Interviewer: The target is a TIGR03066 family protein from Gemmataceae.

Target sequence: MSRLFSLSLLILSLSTAITLAQEKLDPKKLLGKWEPVDSKLTNLTLEFADKGKWTLTVEIMGKTEKAEGTYKLDGNKLEVTIAFAGQEQKEVLTVKKLTDTEFVTTDSKGKDEAFRRKK

Starting nanobody, numbered sequentially: QVQLQESGGGLVQAGGSLRLSCAASGSIKLVLFTTWYRQAPGKQREWVATMFRSGDTDYASSVEGRFTLSRDNAKNTVYLQMNSLKPEDTAVYYCNLRRGITTYWGQGTQVTVSS

Co-folded model of the target and the binder:
Amino acid sequence: MSRLFSLSLLILSLSTAITLAQEKLDPKKLLGKWEPVDSKLTNLTLEFADKGKWTLTVEIMGKTEKAEGTYKLDGNKLEVTIAFAGQEQKEVLTVKKLTDTEFVTTDSKGKDEAFRRKK
Amino acid sequence: QVQLQESGGGLVQAGGSLRLSCAASGSIKLVLFTTWYRQAPGKQREWVATMFRSGDTDYASSVEGRFTLSRDNAKNTVYLQMNSLKPEDTAVYYCNLRRGITTYWGQGTQVTVSS
């Protein structure tokens, strides 16, 4: 009897923990500069700034390419709007990890992308 | 979200040519860059070539002069033309693209160059 109650409580606790794994992250930790962990490209910098703005800069062979847009972090959901030449595209990512030094997103297909803090 | 599908791989004799395609399920107009990588069995993944949104291209020294990137925005496809193929070009070739803060990968296509 008590072992069956313990299993039931474990199942309910696990279900609650899975639900709470989507809980809010500290959005202030997102601010600043990041670089992909697994990038072969030189000088790729992703920056999240105040007022929901982001930029991504890549520099190869002395040439700089830039992307920019807006973001909103709501719980663990990161909504990113990309804007270029009068066109916009929205993407929604799940933030799996956000610490002072690590930032990991997952897309709707379960594919992860990891970033580390850039000074 | 964007799904990528590589195609055009196969078996070819040394000195031959293949054209790989990387077809995207959505618009590539907002893509900042598209990159080809390759991986031979037992080896680390190797950067091959990158095409930027501007149209500028950059190539690994091992393939420069033999491989050429191009794109067709109407078909949401990036191409890798591979000429003068060598046995050491044998690998699974992967495309990826960066749109916004996200990188999308294909599943790869096998290229085998026989001597």

Designer: All structures and effects here come from computation, and none is measured experimentally.

Interviewer: What does T103G do in the binder's CDR3?

Designer: It is predicted to strengthen binding. Threonine hydrogen-bonds to target E113 through both backbone and side chain, while glycine keeps only the backbone bond. The contacts don't explain the gain, though glycine's flexibility may help. This mutant becomes the template, the design that later replacements build on and are compared with.

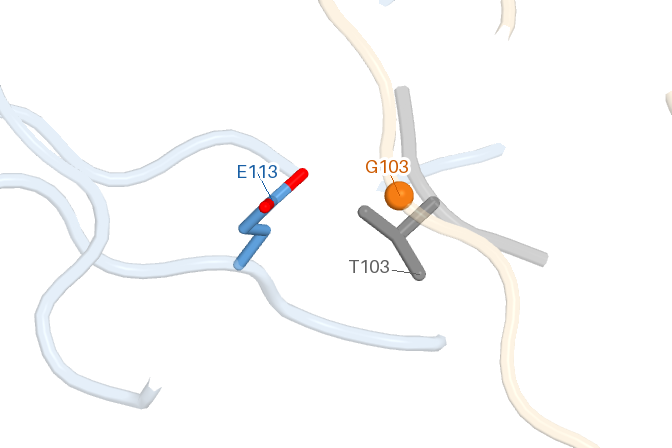
T103G beside target E113, with the old side chain gray, the new one orange and target residues blue. Throughout, dashed lines are the polar contacts of just the one model drawn; only those that persist from model to model count as bonds in the text.

Interviewer: How about F33L in CDR1 with R53P in CDR2?

Designer: The predicted effect is negative. Leucine keeps target V58 but loses L44. Proline cannot make arginine's hydrogen bond to the target's K66 backbone and only grazes F84. Either loss could matter, and the template stands.

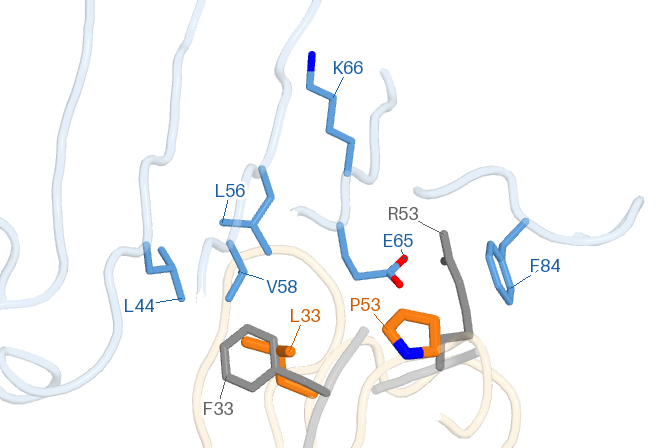
F33L and R53P with target L44, V58, K66 and F84.

Interviewer: And L32Y in CDR1?

Designer: It is predicted to weaken binding. Leucine lies against target E65, K66 and A67. Tyrosine keeps A67 but otherwise trades that strand for W54 and I82, suggesting that the ring cannot sit where leucine does.

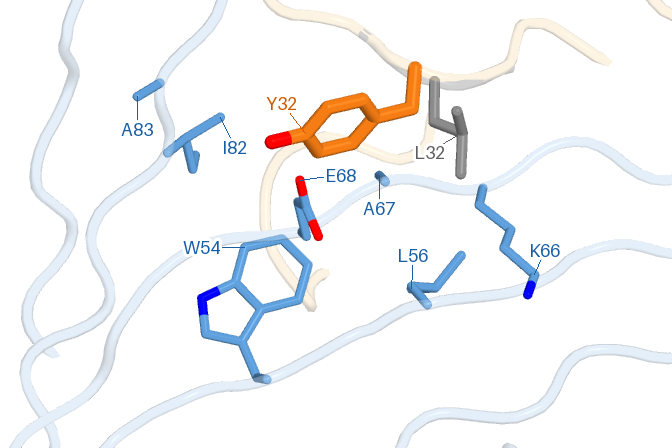
L32Y near target W54, K66, A67 and I82.

Interviewer: What happens with D56E in CDR2?

Designer: It is predicted to be tolerated, without improving on the template. The longer side chain turns a contact with target K63 into a salt bridge, but remains near the negative E65. Attraction and repulsion may offset each other, and aspartate stays.

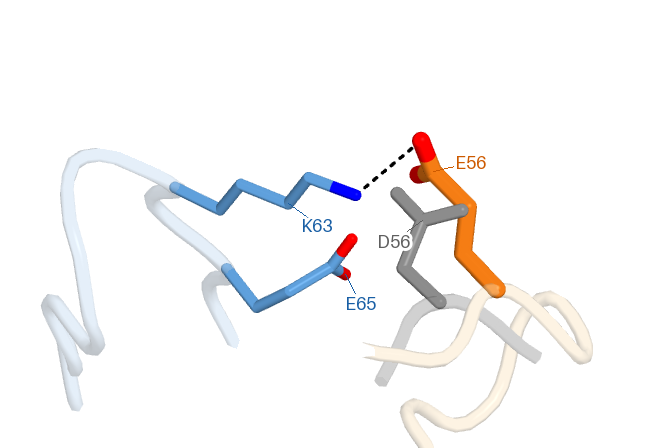
D56E with target K63 and E65.

Interviewer: Take S27T and L30F in CDR1, plus Y104T in CDR3.

Designer: Together they are predicted to be damaging. Binder position 27 has no stable contact either way. Phenylalanine adds target I82 and Q87 to leucine's contacts, but T104 loses tyrosine's hydrogen bond to target E91. That loss may outweigh the extra packing, though the replacements aren't separated.

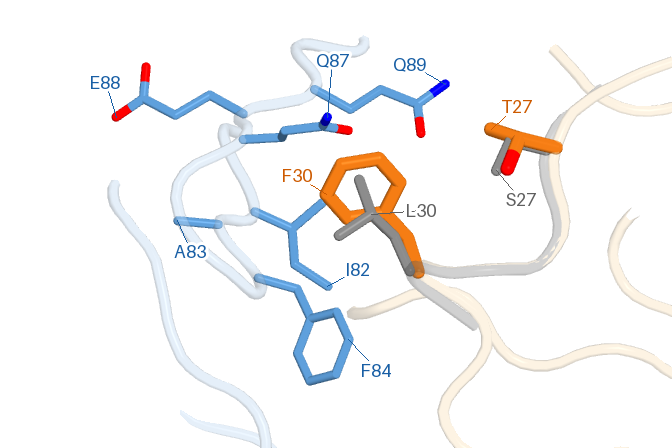
L30F and S27T near target I82, F84, Q87 and Q89.

Interviewer: What about R53W alone?

Designer: The predicted effect is strongly negative. Tryptophan still rests on target F84, but the hydrogen bond to the K66 backbone disappears, as does binder L32's contact with K66. Arginine seems to secure the loops to this strand in a way that bulk cannot.

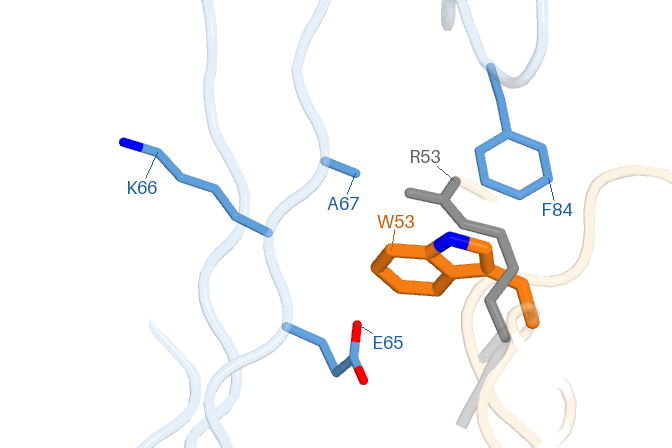
R53W with target E65, K66 and F84.

Interviewer: How does F52N in CDR2 fare with I101L in CDR3?

Designer: This mutant is predicted to weaken binding greatly. Asparagine gains a hydrogen bond to target E65 and touches M61, but gives up phenylalanine's packing on I60 and K63. Leucine retains target L46, W54 and V80 while losing L93. Poorer hydrophobic fit at either site could be responsible.

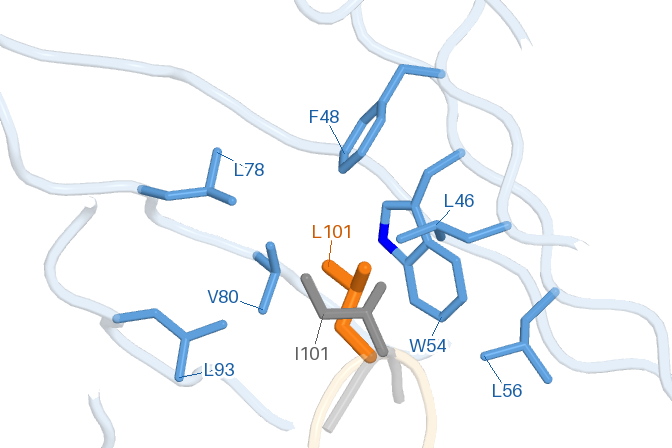
I101L among target L46, W54, V80 and L93.

Interviewer: And K29R in CDR1?

Designer: The predicted effect is neutral. Both side chains are long and positive, and both merely brush target Q87, so there is little to gain or lose. The template keeps lysine.

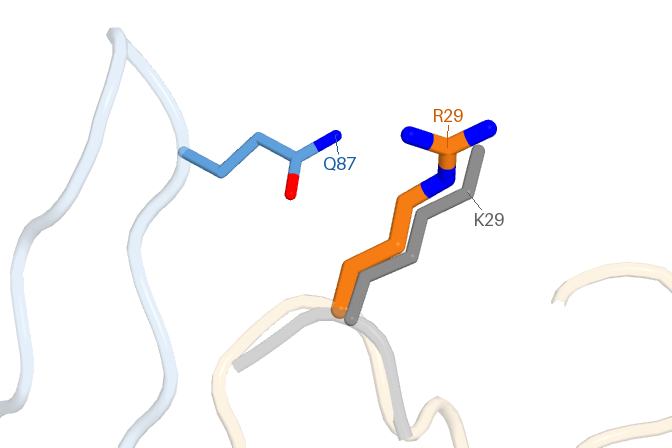
K29R beside target Q87.

Interviewer: What does R53Y do?

Designer: It is predicted to be damaging. Tyrosine lies against target F84 and A85 but makes no hydrogen bond to the K66 backbone. Proline and tryptophan lose that bond too, which supports its importance.

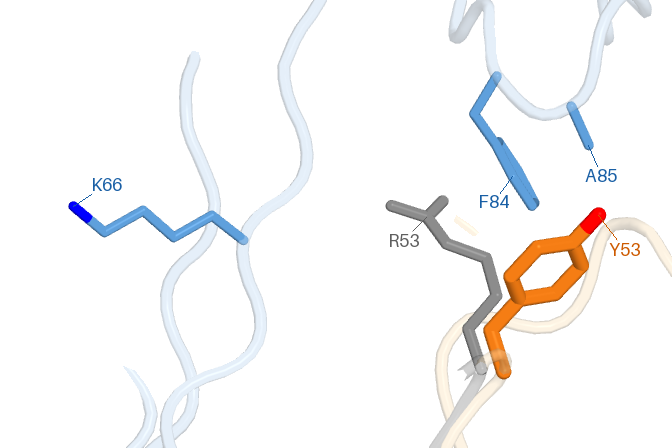
R53Y with target K66, F84 and A85.

Interviewer: Suppose L30T, L32F and R53L come together.

Designer: Their predicted effect is negative. T30 gains a backbone hydrogen bond to target Q89 but leaves F84 and E88. F32 trades target E65 and K66 for L56 and F84, while L53 keeps F84 without the K66 bond. This echoes the losses from single replacements at binder positions 32 and 53, though blame can't be apportioned.

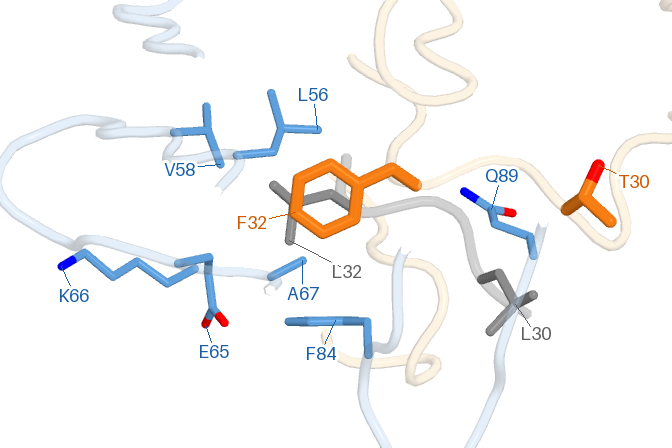
L32F and L30T near target L56, K66, F84 and Q89.

Interviewer: What about S54D in CDR2 with R98K in CDR3?

Designer: The pair is predicted to be highly damaging. Serine's hydrogen bond to target E65 gives way to a negative charge beside that glutamate. Lysine preserves arginine's salt bridge with target E113 but not its packing on L44 and L56. Both repulsion and lost packing plausibly contribute.

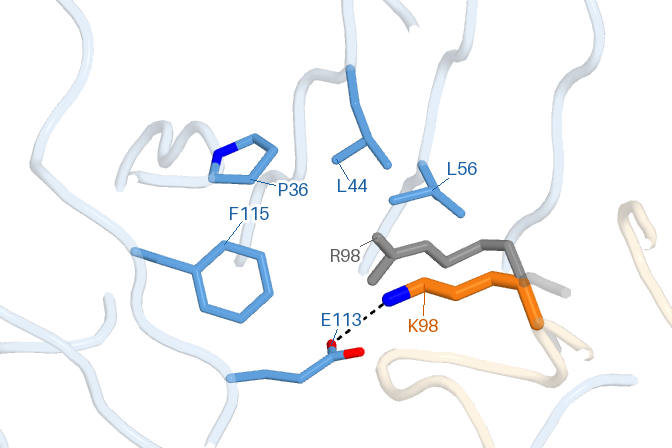
R98K with target L44, L56 and E113.

Interviewer: And I101M by itself?

Designer: It is predicted to weaken binding sharply. Methionine reaches further into the target's hydrophobic pocket, to F48, L78, F103 and F115, but loses W54. Reach is apparently not enough, and the pocket may prefer isoleucine's compact, branched shape.

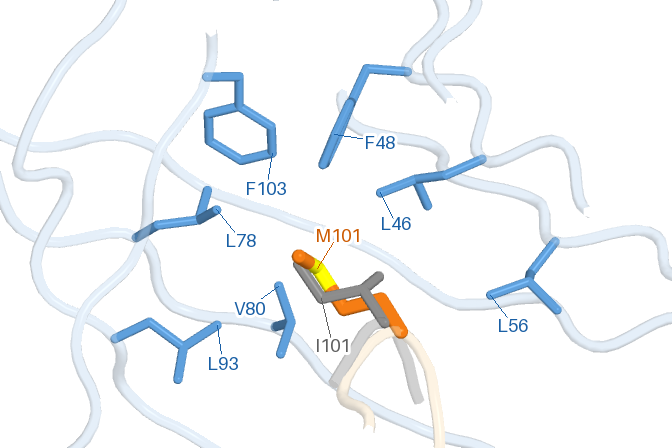
I101M among target L46, F48, L78, V80, L93 and F103.

Interviewer: How does F33K turn out?

Designer: It is predicted to be tolerated, with no real gain, so phenylalanine stays. Lysine loses target L44 but still touches V58, probably through its hydrocarbon stem. The ring seems dispensable, which points toward R53P as the problem in the earlier F33L mutant.

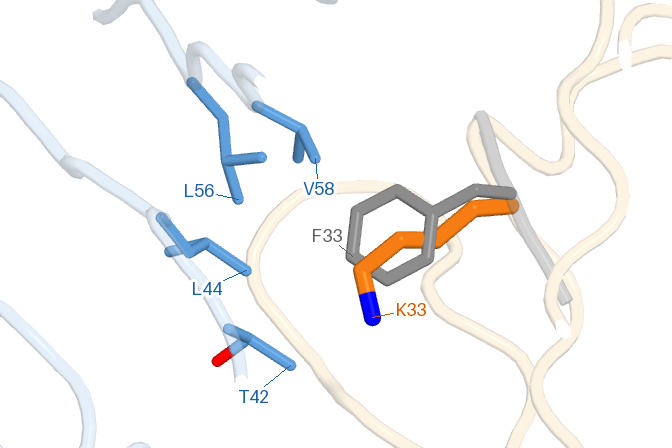
F33K near target L44 and V58.

Interviewer: Consider D58W in CDR2 with R99K and T102V in CDR3.

Designer: The predicted effect is negative. Tryptophan adds target I60 to aspartate's contacts, and valine touches L93. However, R99's salt bridge and T102's hydrogen bond to target E91 both vanish, with lysine bonding to Q89 instead. Leaving E91 with fewer partners may be the cost.

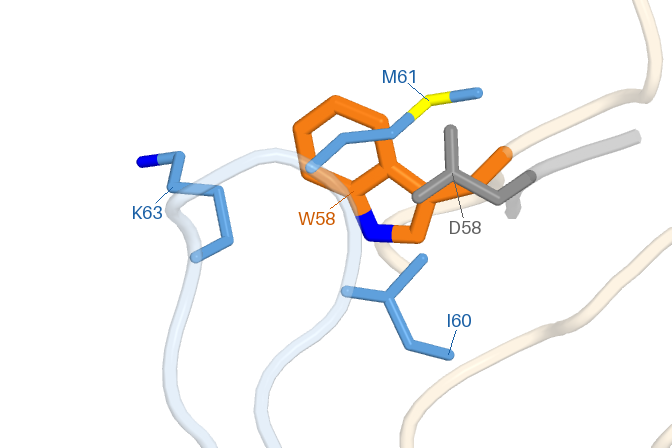
D58W with target I60, M61 and K63.

Interviewer: What comes of L32H, D56S and R98G?

Designer: They are predicted to be severely damaging. No reliable bound arrangement emerges, so the new contacts are unknown. The old side chains touch target E65, K66 and A67 from position 32, K63 from 56, and L44, L56 and E113 from 98. Changing them all may remove too much support.

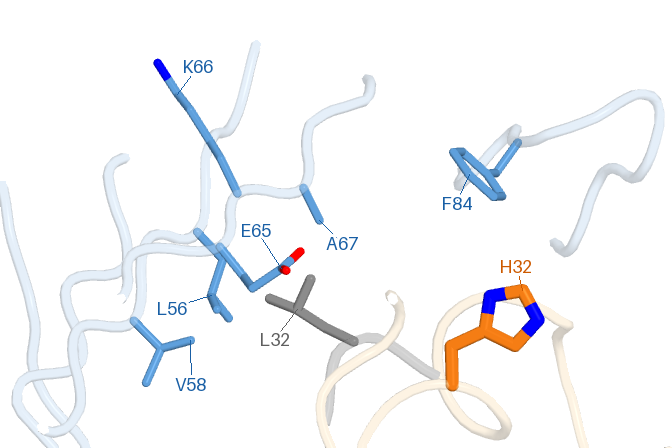
L32H laid onto the template's pose, near target E65, K66 and A67.

Interviewer: And F52L with T102R?

Designer: This pair is predicted to be advantageous. Leucine keeps target I60 and E65, exchanging K63 for M61. Arginine gives up threonine's bond to target E91 but lies along L93, hydrogen-bonds to T105 and the K111 backbone, and forms a salt bridge with D107. Its reach and polar tip probably help, though neither replacement is tested alone. Both enter the template.

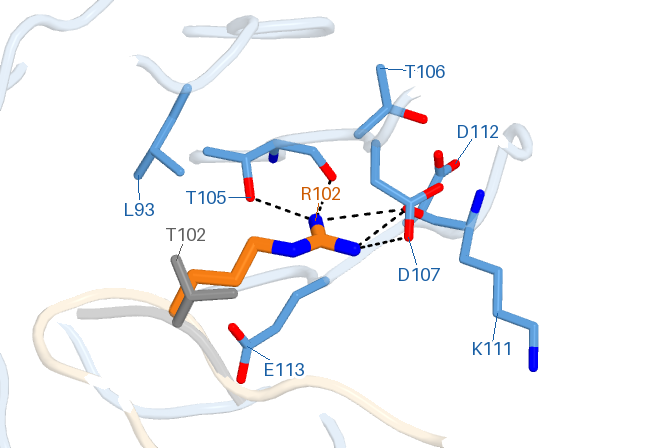
T102R with target L93, T105, D107 and K111.

Interviewer: What about K29S, D58A and R98Y?

Designer: The predicted effect is positive. Serine hydrogen-bonds to target Q87, which lysine only skims. Alanine touches target I60 as well as M61. Tyrosine swaps arginine's salt bridge with target E113 for a hydrogen bond, keeps L44 and regains L56, so a ring with a polar tip seems to suit this mixed surface. The credit belongs to the set, which is carried forward.

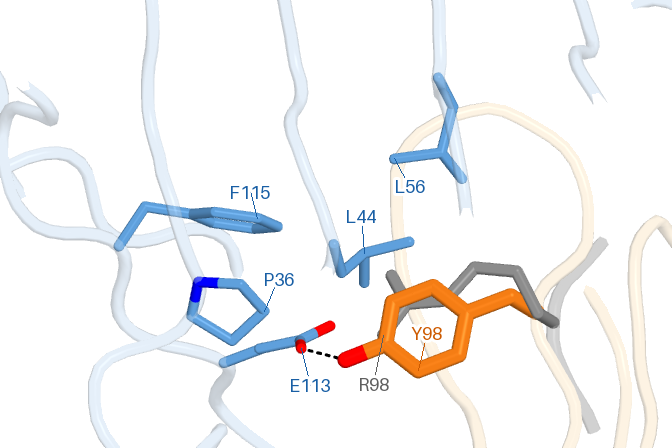
R98Y with target L44, L56 and E113.

Interviewer: How do L32K, L52Y and R99E behave?

Designer: They are predicted to weaken binding substantially. Lysine loses leucine's whole patch, including target L56, V58 and A67. Glutamate cannot make arginine's salt bridge with target E91, since both are now negative. Tyrosine gains a hydrogen bond to the target's I60 backbone, which apparently doesn't compensate.

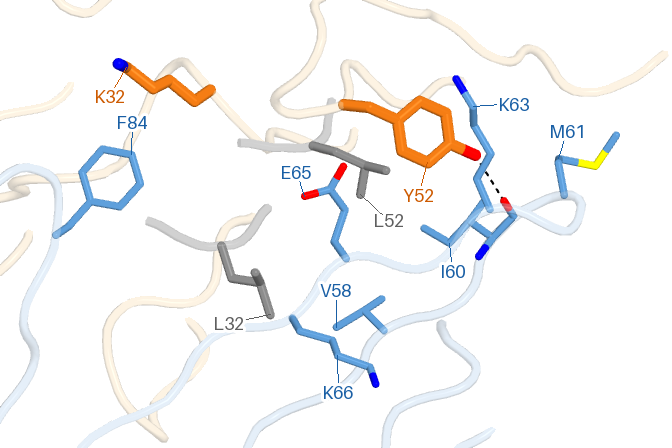
L52Y and L32K near target V58, I60, E65 and K66.

Interviewer: And G100H, I101V and R102V in CDR3?

Designer: The predicted effect is very negative. Where glycine hardly touches the target, histidine packs on W54 and V80 and hydrogen-bonds to E91. But V101 falls short of target L93 and F103, and V102 loses arginine's bonds to T105 and K111. Those losses are the likelier cause, although histidine isn't tested separately.

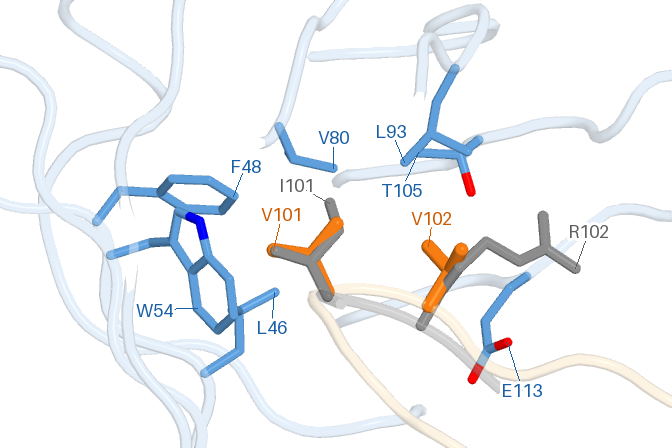
I101V and R102V with target W54, V80, L93 and T105.

Interviewer: Which design comes out best overall?

Designer: The template carrying K29S, F52L, D58A, R98Y, T102R and T103G. It is predicted to bind far more strongly than the start, with a confidently modelled interface.

Its sequence is: QVQLQESGGGLVQAGGSLRLSCAASGSISLVLFTTWYRQAPGKQREWVATMLRSGDTAYASSVEGRFTLSRDNAKNTVYLQMNSLKPEDTAVYYCNLYRGIRGYWGQGTQVTVSS

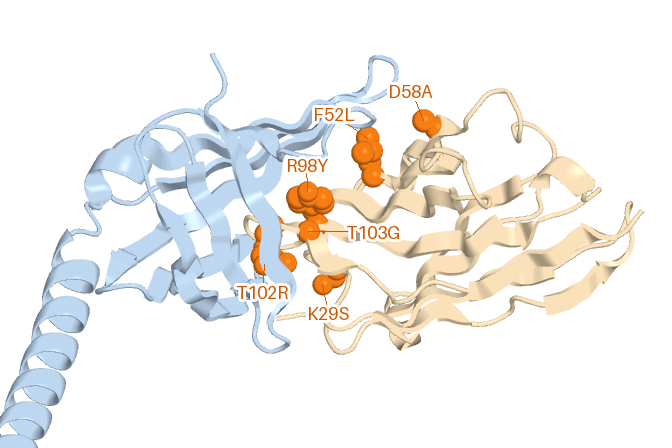
The final complex, with the target pale blue, the binder pale orange and side chains that differ from the start as orange spheres.

Interviewer: So what does this target want from a binder?

Designer: In CDR3, the predictions favor isoleucine at 101, in the pocket of target L46, W54, V80 and L93. Around it they favor Y98 across target L44, L56 and E113, R99 and Y104 bonding to E91, R102 reaching T105 and K111, and G103 meeting E113 through its backbone.

In the other loops, they favor leucine at 32 against target E65 to A67, arginine at 53 bonding to the K66 backbone, and a small hydrogen-bond donor at 54 for E65. Binder positions 29, 33 and 56 look more forgiving.

They disfavor rings at binder positions 32 and 53, reshaping I101, and new acidic side chains facing target E65 or E91, though that last lesson rests on combined replacements. Extra contacts seldom seem to pay when they cost one of these anchors.